An asparagine on an exposed loop is the landmark of this site, the place where both chains of the starting antibody Fv meet the same side chain. The target is a DeoR-family transcriptional repressor of the fructose operon from Pseudomonadota. All structures and binding effects here are computed, not measured.

Target sequence: MAEYFIRQFNVDKLILNAASIDVDRGLICTSSPVNASVARAMIDVSNRVIVVADHSKFTKSSLSVITRIEDVGVIVTDAGARGIIETVPEKLRKKFVIAH

Starting design: VH: EVQLQQSGAELVKAGASVKLSCPASGLTFSSHLLHWVKQRPEQGLEWIGRIYRNSGDIKFDPKFQGKATITADTSSNTAYLQLSSLTSEDTAVYYCARGINRALKYWGQGTTLTVSS VL: DIQMTQSSSSFSVSLGDRVTITCKATEDIKGYVAWYQQKPGSAPRLLISGAKDLETGVPSRFSGSGSGKDYTLSITSLQTEDVATYYCQQGYSDPLTFGGGTKLEIK

Modelled complex:
């Protein structure tokens, strides 16, 4: 029901708070399957997706997967993530922005 | 990795129907949103419609209402495009594609349909 | 339905050129624009979404810009592998619609 209503709208920019970002698997995750499904519906109608996560979210997780890092526009994080970002494949590093 | 493996070329008589398939593979959490696109030589790209494979929610370009039927089989992760009452105008390459952010990011290789008289 | 018009159906170009392809919508599409490259015998390849957001793996010599009804795809320092047909697409309103395509040909 919620997903159907979401599909009726356009969203210019979606700001998405990730519960975890698994850089080894390239996945962006949230707390539950329902939250993941709603997030995917929002992404589908969004022109841009901006993921926000502080460095503590860069963990391996068994949480529900929303989407891949490759499939979002940008990931905004803090300086604490600098070391982890350097481990990310070169082609995906451009997606990460450190806020000051 | 997401892959869209479309069915092979089809040669079909005018007036008949055809059903084209687009089985998808990749991560199980992948988006269920799939689009069909028609391309005739010199006519460019035409969006036919889209389906959310998990719910069956469908939308068509009005120009294809009555011509095209889009269905899915979630157990095989396959989407289908059925075209009815075929004419020479239906001769084209048909692509399936997965949409992300109102754009079509992952494309199948296309299925060539030739309609003979 | 929103119509997308590409002003030129083809360009004759030389290697190293700056090439600009324009696309005009019949309504304000709020930056919901994608650009595709297609080579003969292959499916289209997404280059840009959101009018200006370059897809992963696309060379930085490609860029997108524009707002409202008017959008452009630019290629700086054209390479041989950039010879292809380019399509714009609006994603603002169903049905999704494409421009007619612009083919780049070497002089």
């Amino acid at each position: 029901m919620a997903e159907y209503f979401i599909r009726q709208f356009n969203v210019d920019k979606l700001i998405l708070n990730a519960a975890s970002i698994d850089v080894d698997r390239g996945l962006i995750c949230t707390s539950s399957p329902v939250n993941a499904s709603v997030a995917r519906a929002m992404i589908d109608v969004s022109n841009r997706v901006i993921v926000v996560a502080d460095h503590s979210k860069f963990t391996k997780s068994s949480l529900s997967v929303i989407t891949r890092i490759e499939d979002v526009g940008v990931i905004v994080t803090d300086a604490g993530a600098r070391g982890i970002i350097e481990t990310v494949p070169e082609k995906l590093r451009k997606k990460f922005v450190i806020a000051h | 990795e997401v892959q869209l493996q479309q069915s092979g070329a089809e040669l079909v008589k005018a007036g008949a129907s055809v059903k084209l398939s687009c089985p998808a593979s990749g991560l199980t959490f992948s988006s269920h949103l799939l689009h069909w696109v028609k391309q005739r030589p010199e006519q460019g790209l035409e969006w036919i419609g889209r389906i959310y494979r998990n719910s069956g929610d469908i939308k068509f370009d009005p120009k294809f209402q009555g011509k095209a039927t889009i269905t899915a089989d979630t157990s095989s992760n396959t989407a289908y495009l059925q075209l009815s009452s075929l004419t020479s105008e239906d001769t084209a390459v048909y692509y399936c594609a997965r949409g992300i952010n109102r754009a079509l990011k992952y494309w199948g290789q296309g299925t060539t349909l030739t309609v003979s008289s | 339905d929103i119509q997308m018009t590409q002003s030129s159906s083809s360009f004759s170009v030389s290697l190293g050129d700056r090439v600009t392809i324009t696309c005009k919508a019949t309504e304000d599409i709020k930056g919901y624009v994608a650009w595709y490259q297609q080579k003969p015998g292959s499916a289209p390849r997404l280059l840009i979404s959101g009018a200006k957001d370059l897809e992963t793996g696309v060379p930085s010599r490609f860029s997108g810009s524009g707002s409202g009804k008017d959008y452009t795809l630019s290629i700086t320092s054209l390479q041989t592998e950039d010879v292809a047909t380019y399509y714009c697409q609006q994603g603002y309103s169903d049905p999704l619609t494409f421009g007619g395509g612009t083919k780049l040909e070497i002089k």

Numbering is sequential along each chain and follows no antibody scheme. Binder residues carry VH or VL; all others, such as that asparagine, N10, belong to the target. Each variant is compared with the working design, initially the starting Fv.

Problem: What does VH Y52->R do in CDR-H2?

Solution: Predicted affinity is about the same, and the tyrosine stays. Its ring rests against R7. The arginine also touches R7 and adds a salt bridge to D44, but it brings like charges together, and VH R102 loses its hydrogen bonds to N10 and the F9 backbone. These effects may cancel.

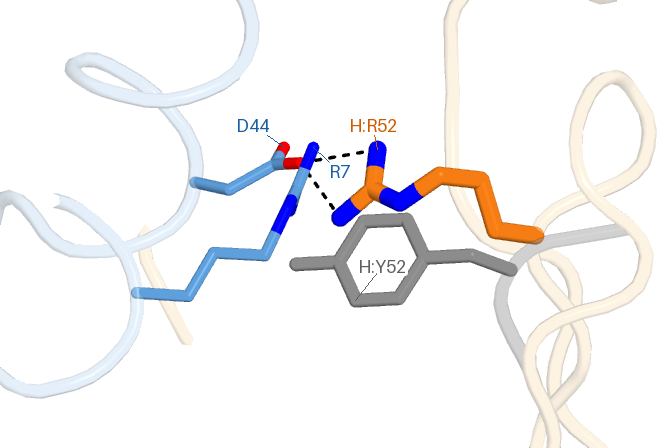
VH Y52->R beside R7 and D44, with the old side chain gray, the new one orange and target residues blue. Throughout, dashed lines are the polar contacts of just the one model drawn; the text goes by what most predictions agree on, which may be fewer bonds.

Problem: How does VH Y52->L fare together with VH N101->F in CDR-H3?

Solution: The pair ranks far lower and is dropped. Beforehand, VH Y52 lies against R7, while VH N101 grazes I43, D44, S46 and their neighbors at the end of a helix. The variant cannot be placed reliably. A phenyl ring may crowd that helix end, but either substitution could be responsible.

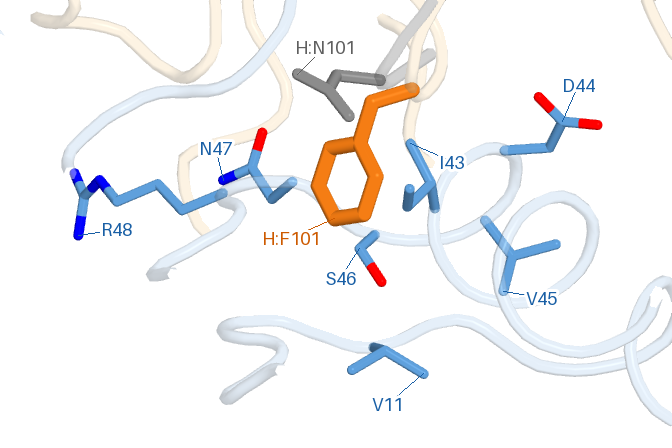
VH N101->F laid onto the earlier pose, with V11 and I43 through R48.

Problem: What follows from VL Y32->V in CDR-L1 plus VL D53->G in CDR-L2?

Solution: Predicted affinity decreases, so neither is kept. The tyrosine covers N10 and N47 and hydrogen-bonds to the backbone of V11 and D12; the aspartate forms a salt bridge with R48. Smaller residues probably give up much of this, although the new pose is uncertain and their effects cannot be separated.

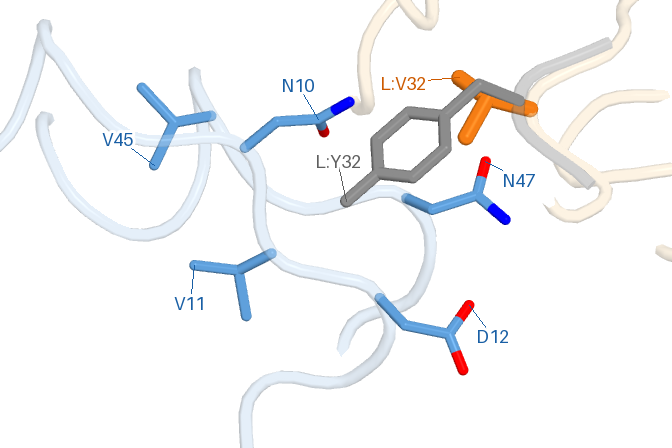
VL Y32->V with N10, V11, D12, V45 and N47.

Problem: What is the effect of VH G99->Y in CDR-H3?

Solution: It is disfavored by the calculation, and glycine remains. The glycine only brushes D44, and there is no dependable pose for the tyrosine. The loop may lack room for a ring, or need the backbone freedom that glycine allows.

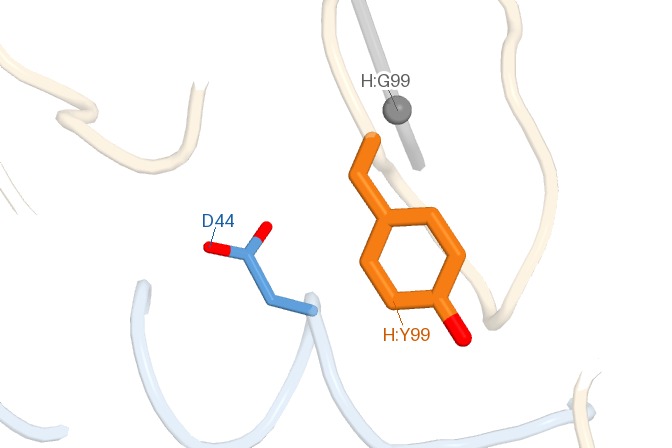
VH G99->Y near D44.

Problem: How does VL G50->S in CDR-L2 compare?

Solution: It brings a large predicted loss and is discarded. The glycine hydrogen-bonds to R48 through its backbone. The serine's contacts are unresolved, but such a close backbone approach may leave no space for even a small side chain.

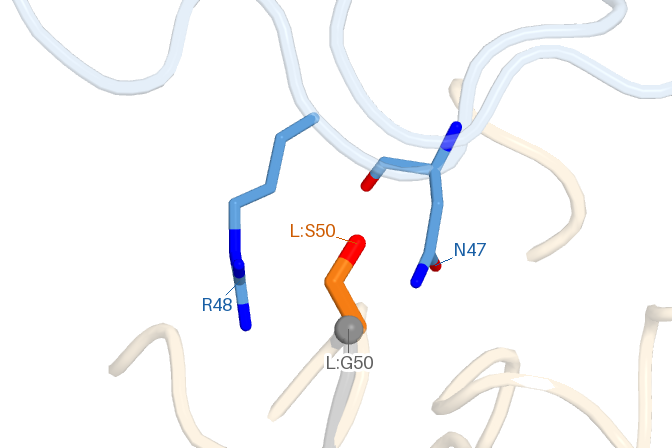
VL G50->S laid onto the earlier pose, beside N47 and R48.

Problem: What happens with VL K52->S, in the same loop?

Solution: The ranking is essentially unchanged, and the working design keeps lysine. That lysine holds a positive charge near R48, whereas serine is neutral and hardly reaches it. The apparent repulsion therefore seems to cost little, perhaps because a flexible lysine can turn toward solvent.

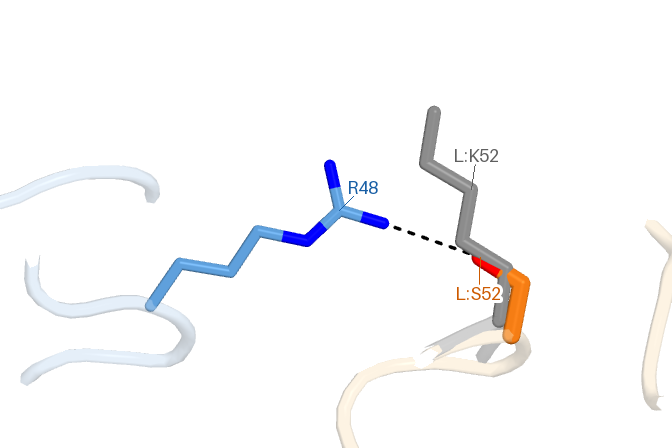
VL K52->S next to R48.

Problem: What comes of combining VH T28->V in CDR-H1 with VL Y32->F?

Solution: Predicted affinity is far higher, and both substitutions enter the working design. VH position 28 makes no lasting target contact with either side chain. VL F32 still lies against N10 and N47, but without the hydroxyl it loses the hydrogen bonds to the V11 and D12 backbone. Elsewhere, VH F29 leaves L27 and R68, and VL D53 loses its packing against R48.

These lost contacts do not explain the gain. A partly buried hydroxyl can cost more in shed water than its bonds repay, but neither substitution is tested alone.

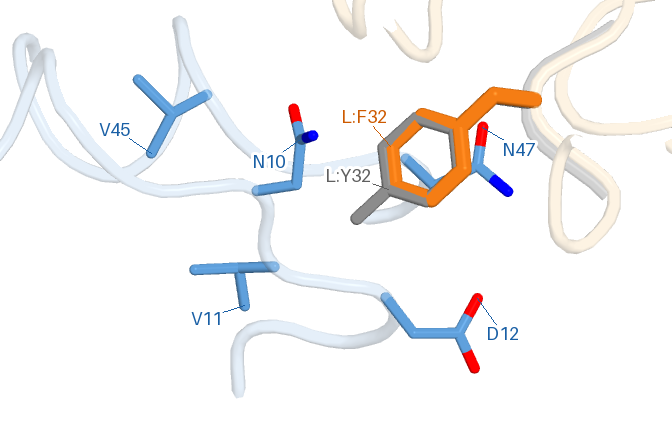
VL Y32->F with N10, V11, D12, V45 and N47.

Problem: Where does VH F29->L in CDR-H1, paired with VL Y92->N in CDR-L3, rank?

Solution: It ranks about level, and neither substitution is carried forward. VH position 29 has no persistent contact before or after. VL N92 gives up the ring's packing against N10 but retains the hydrogen bond from its own backbone. Meanwhile VH S31 engages R40, VH L33 meets R7, and VH D57 loses its salt bridge to R7, plausibly an even trade.

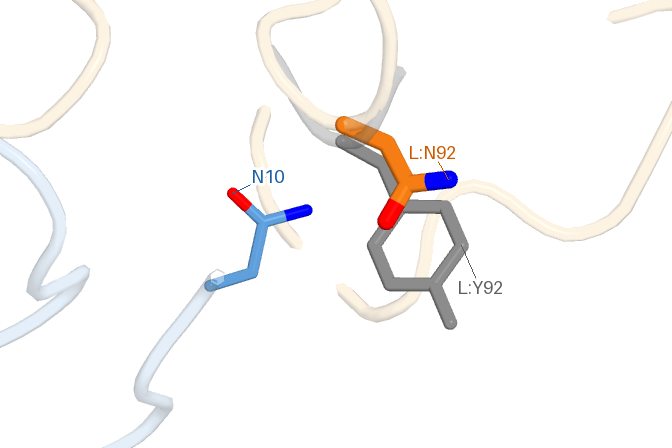
VL Y92->N beside N10.

Problem: What does VL D53->E do to the prediction?

Solution: Predicted affinity increases, and the glutamate is adopted. The aspartate's salt bridge with R48 gives way to packing against that arginine. Across the interface, VH F29 meets R40, while VH S31 touches S37 and bonds through its backbone to R7. The VH D57 salt bridge to R7 and the VL G31 backbone bond to N47 disappear. Since the charge is unchanged, the extra methylene may help by letting the Fv settle differently.

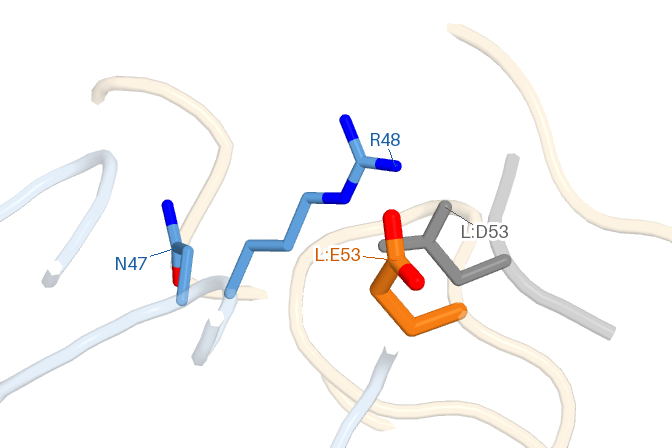
VL D53->E with N47 and R48.

Problem: What results from VH Y52->F together with VL Y92->F?

Solution: The result is a large predicted loss, and both tyrosines stay. In the working design, VH Y52 hydrogen-bonds to E3 and lies against E3 and R7; phenylalanine keeps only R7. VL F92 preserves the contacts with N10. VH S31 lets go of R7 and S37, and VH L27 of R68, although VL G31 regains N47. The missing VH hydroxyl is the likelier cause, but the pairing leaves that unproven.

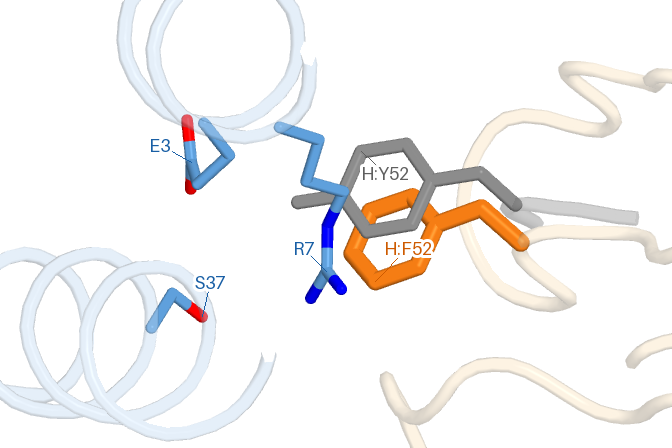
VH Y52->F with E3, R7 and S37.

Problem: How does VL G50->V fare?

Solution: It ranks far lower and is set aside. The glycine now only skims N47, and the valine variant has no trustworthy pose. Taken with the serine result, this suggests that the position needs glycine's small size or backbone angles, even when it makes little contact.

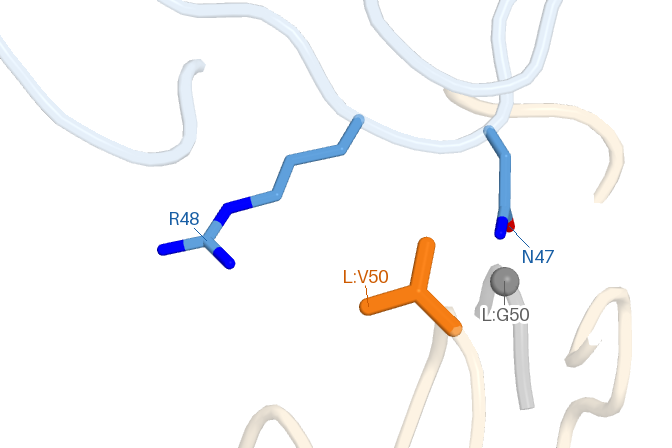
VL G50->V near N47 and R48.

Problem: What happens when VH R102->H in CDR-H3 accompanies VL T56->K in CDR-L2?

Solution: Predicted affinity is far lower, so the working design stands. VH R102 hydrogen-bonds to N10 and the backbone of R7 and F9, pairs backbones with D44, and rests on V45. VL T56 fits against E70 and K91, bonding to K95 and the E70 backbone. The variant's placement is uncertain. Histidine is probably too short to replace the arginine's network, and lysine may be repelled by K91 and K95; either could account for the loss.

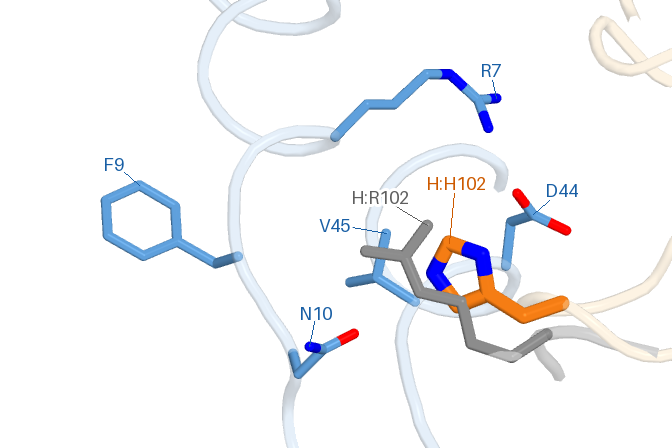
VH R102->H laid onto the earlier pose, with R7, F9, N10, D44 and V45.

Problem: What is the effect of the charge reversal VL K52->D?

Solution: Predicted affinity decreases, and lysine is retained. The lysine has no stable contact at this stage, while aspartate forms a salt bridge with R48. VH D57 and VL G31 recover their links to R7 and N47, but VH L27 loses R68, and VH S31 loses R7 and S37. The new charge pair may draw the Fv away from its CDR-H1 contacts, so a salt bridge has to be judged with the whole interface.

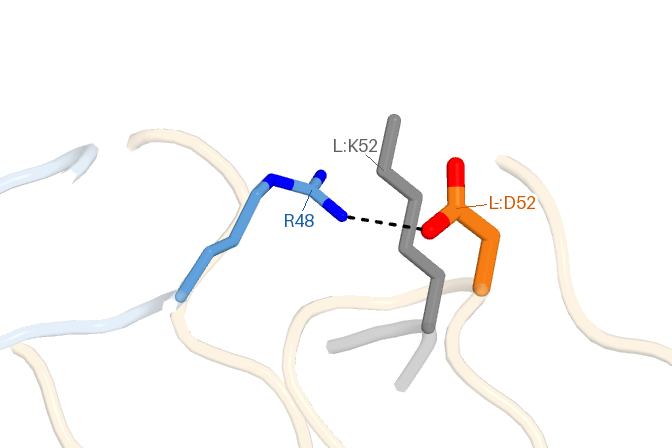
VL K52->D next to R48.

Problem: How does VH L33->E in CDR-H1 fare alongside VH N101->T?

Solution: The pair is strongly disfavored by the calculation and is not kept. The leucine leans on R7. The asparagine hydrogen-bonds to the backbone of I43 and S46 and pairs its own backbone with that of D44. No reliable pose emerges for the variant. An amide suits the exposed backbone at a helix end, and branched threonine may not reach it, though burying a glutamate could also be costly.

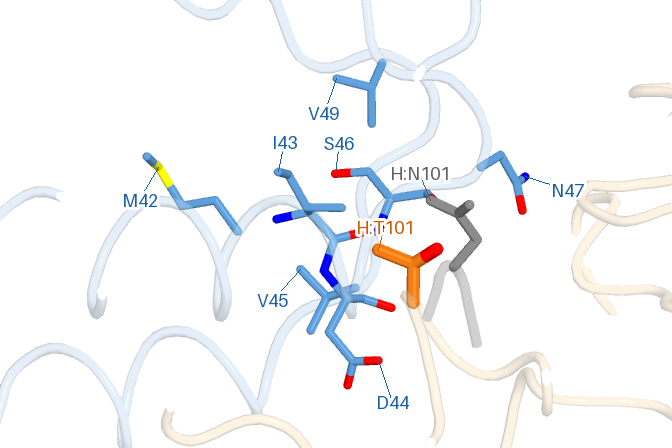
VH N101->T laid onto the earlier pose, with M42 through N47 and V49.

Problem: Where does VH Y52->W rank?

Solution: It ranks far lower, and tyrosine remains. The pose shifts: where tyrosine engages E3 and R7, tryptophan lies against D24 and P89, and VH S31 loses R7, S37 and R40. The larger ring presumably does not fit the original arrangement.

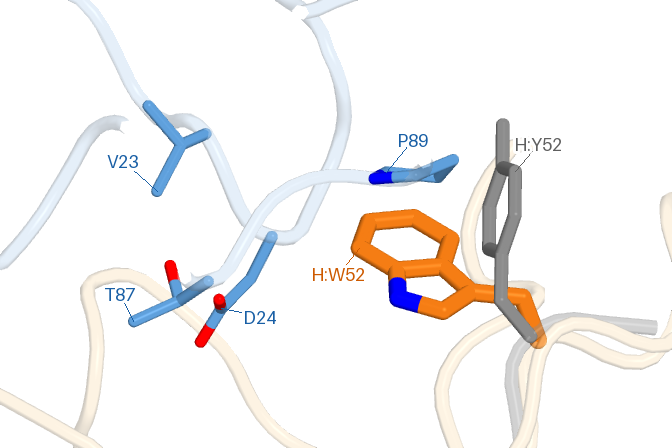
VH Y52->W, with the old binder laid onto the new pose, near V23, D24, T87 and P89.

Problem: What follows from VH S31->D in CDR-H1 plus VL E55->Q in CDR-L2?

Solution: This is a predicted gain, and both are kept. The aspartate preserves the serine's backbone bond to R7 and its packing against S37, adds a hydrogen bond to S37, and turns the hydrogen bond with R40 into a salt bridge. VL position 55 has no consistent target contact in either form. VH Y52 stops packing against E3, and VH Y106 loses its bond to R68. Pairing an acid with R40 is a plausible explanation, but an indirect contribution from the glutamine cannot be excluded.

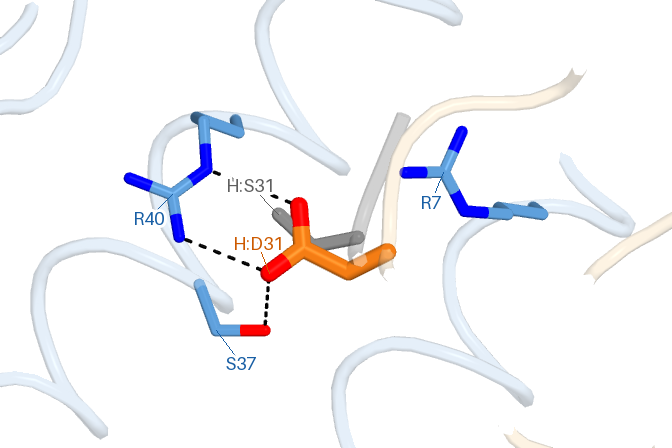
VH S31->D with R7, S37 and R40.

The best design overall carries VH T28->V and S31->D with VL Y32->F, D53->E and E55->Q. It ranks far higher than the start, and its interface is predicted with confidence.

Final design: VH: EVQLQQSGAELVKAGASVKLSCPASGLVFSDHLLHWVKQRPEQGLEWIGRIYRNSGDIKFDPKFQGKATITADTSSNTAYLQLSSLTSEDTAVYYCARGINRALKYWGQGTTLTVSS VL: DIQMTQSSSSFSVSLGDRVTITCKATEDIKGFVAWYQQKPGSAPRLLISGAKELQTGVPSRFSGSGSGKDYTLSITSLQTEDVATYYCQQGYSDPLTFGGGTKLEIK

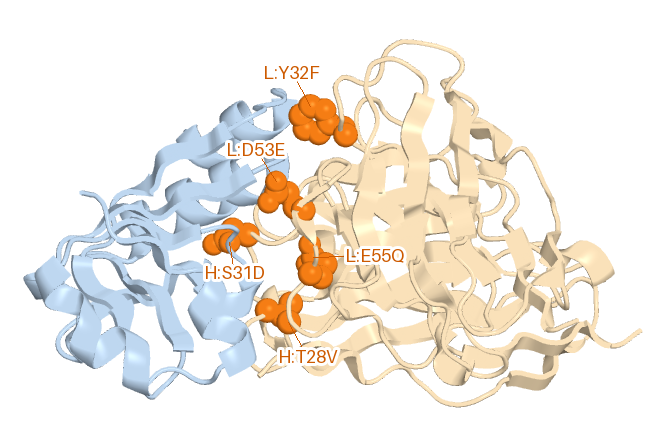
The whole final complex, with the target pale blue, the binder pale orange and side chains that differ from the start as orange spheres.

The predictions favor a binder whose CDR-H3 hydrogen-bonds to the target's exposed backbone. That means an asparagine at VH 101 for the helix end around I43 to S46, and an arginine at VH 102 reaching R7, F9 and N10, although both are varied only in pairs. VH K105 and VH Y106 hold D71 in the model but are untested.

Around this center, the favored design sets acids against target arginines: VH D31 at R40, and the longer VL E53 at R48, where the final model shows both packing and a salt bridge. It places VL F32 over N10 and N47, the small polar VL T56 beside E70, K91 and K95, and VH Y52 against Y4 and R7. Arginine is the only replacement to hold level at VH 52, and that result comes from the starting design.

The calculations argue against serine or valine at VL G50, a bulky ring at VH G99, tryptophan at VH 52, and aspartate at VL 52 despite its salt bridge. They favor keeping those glycines and the CDR-H3 network while making modest changes of length and polarity around them.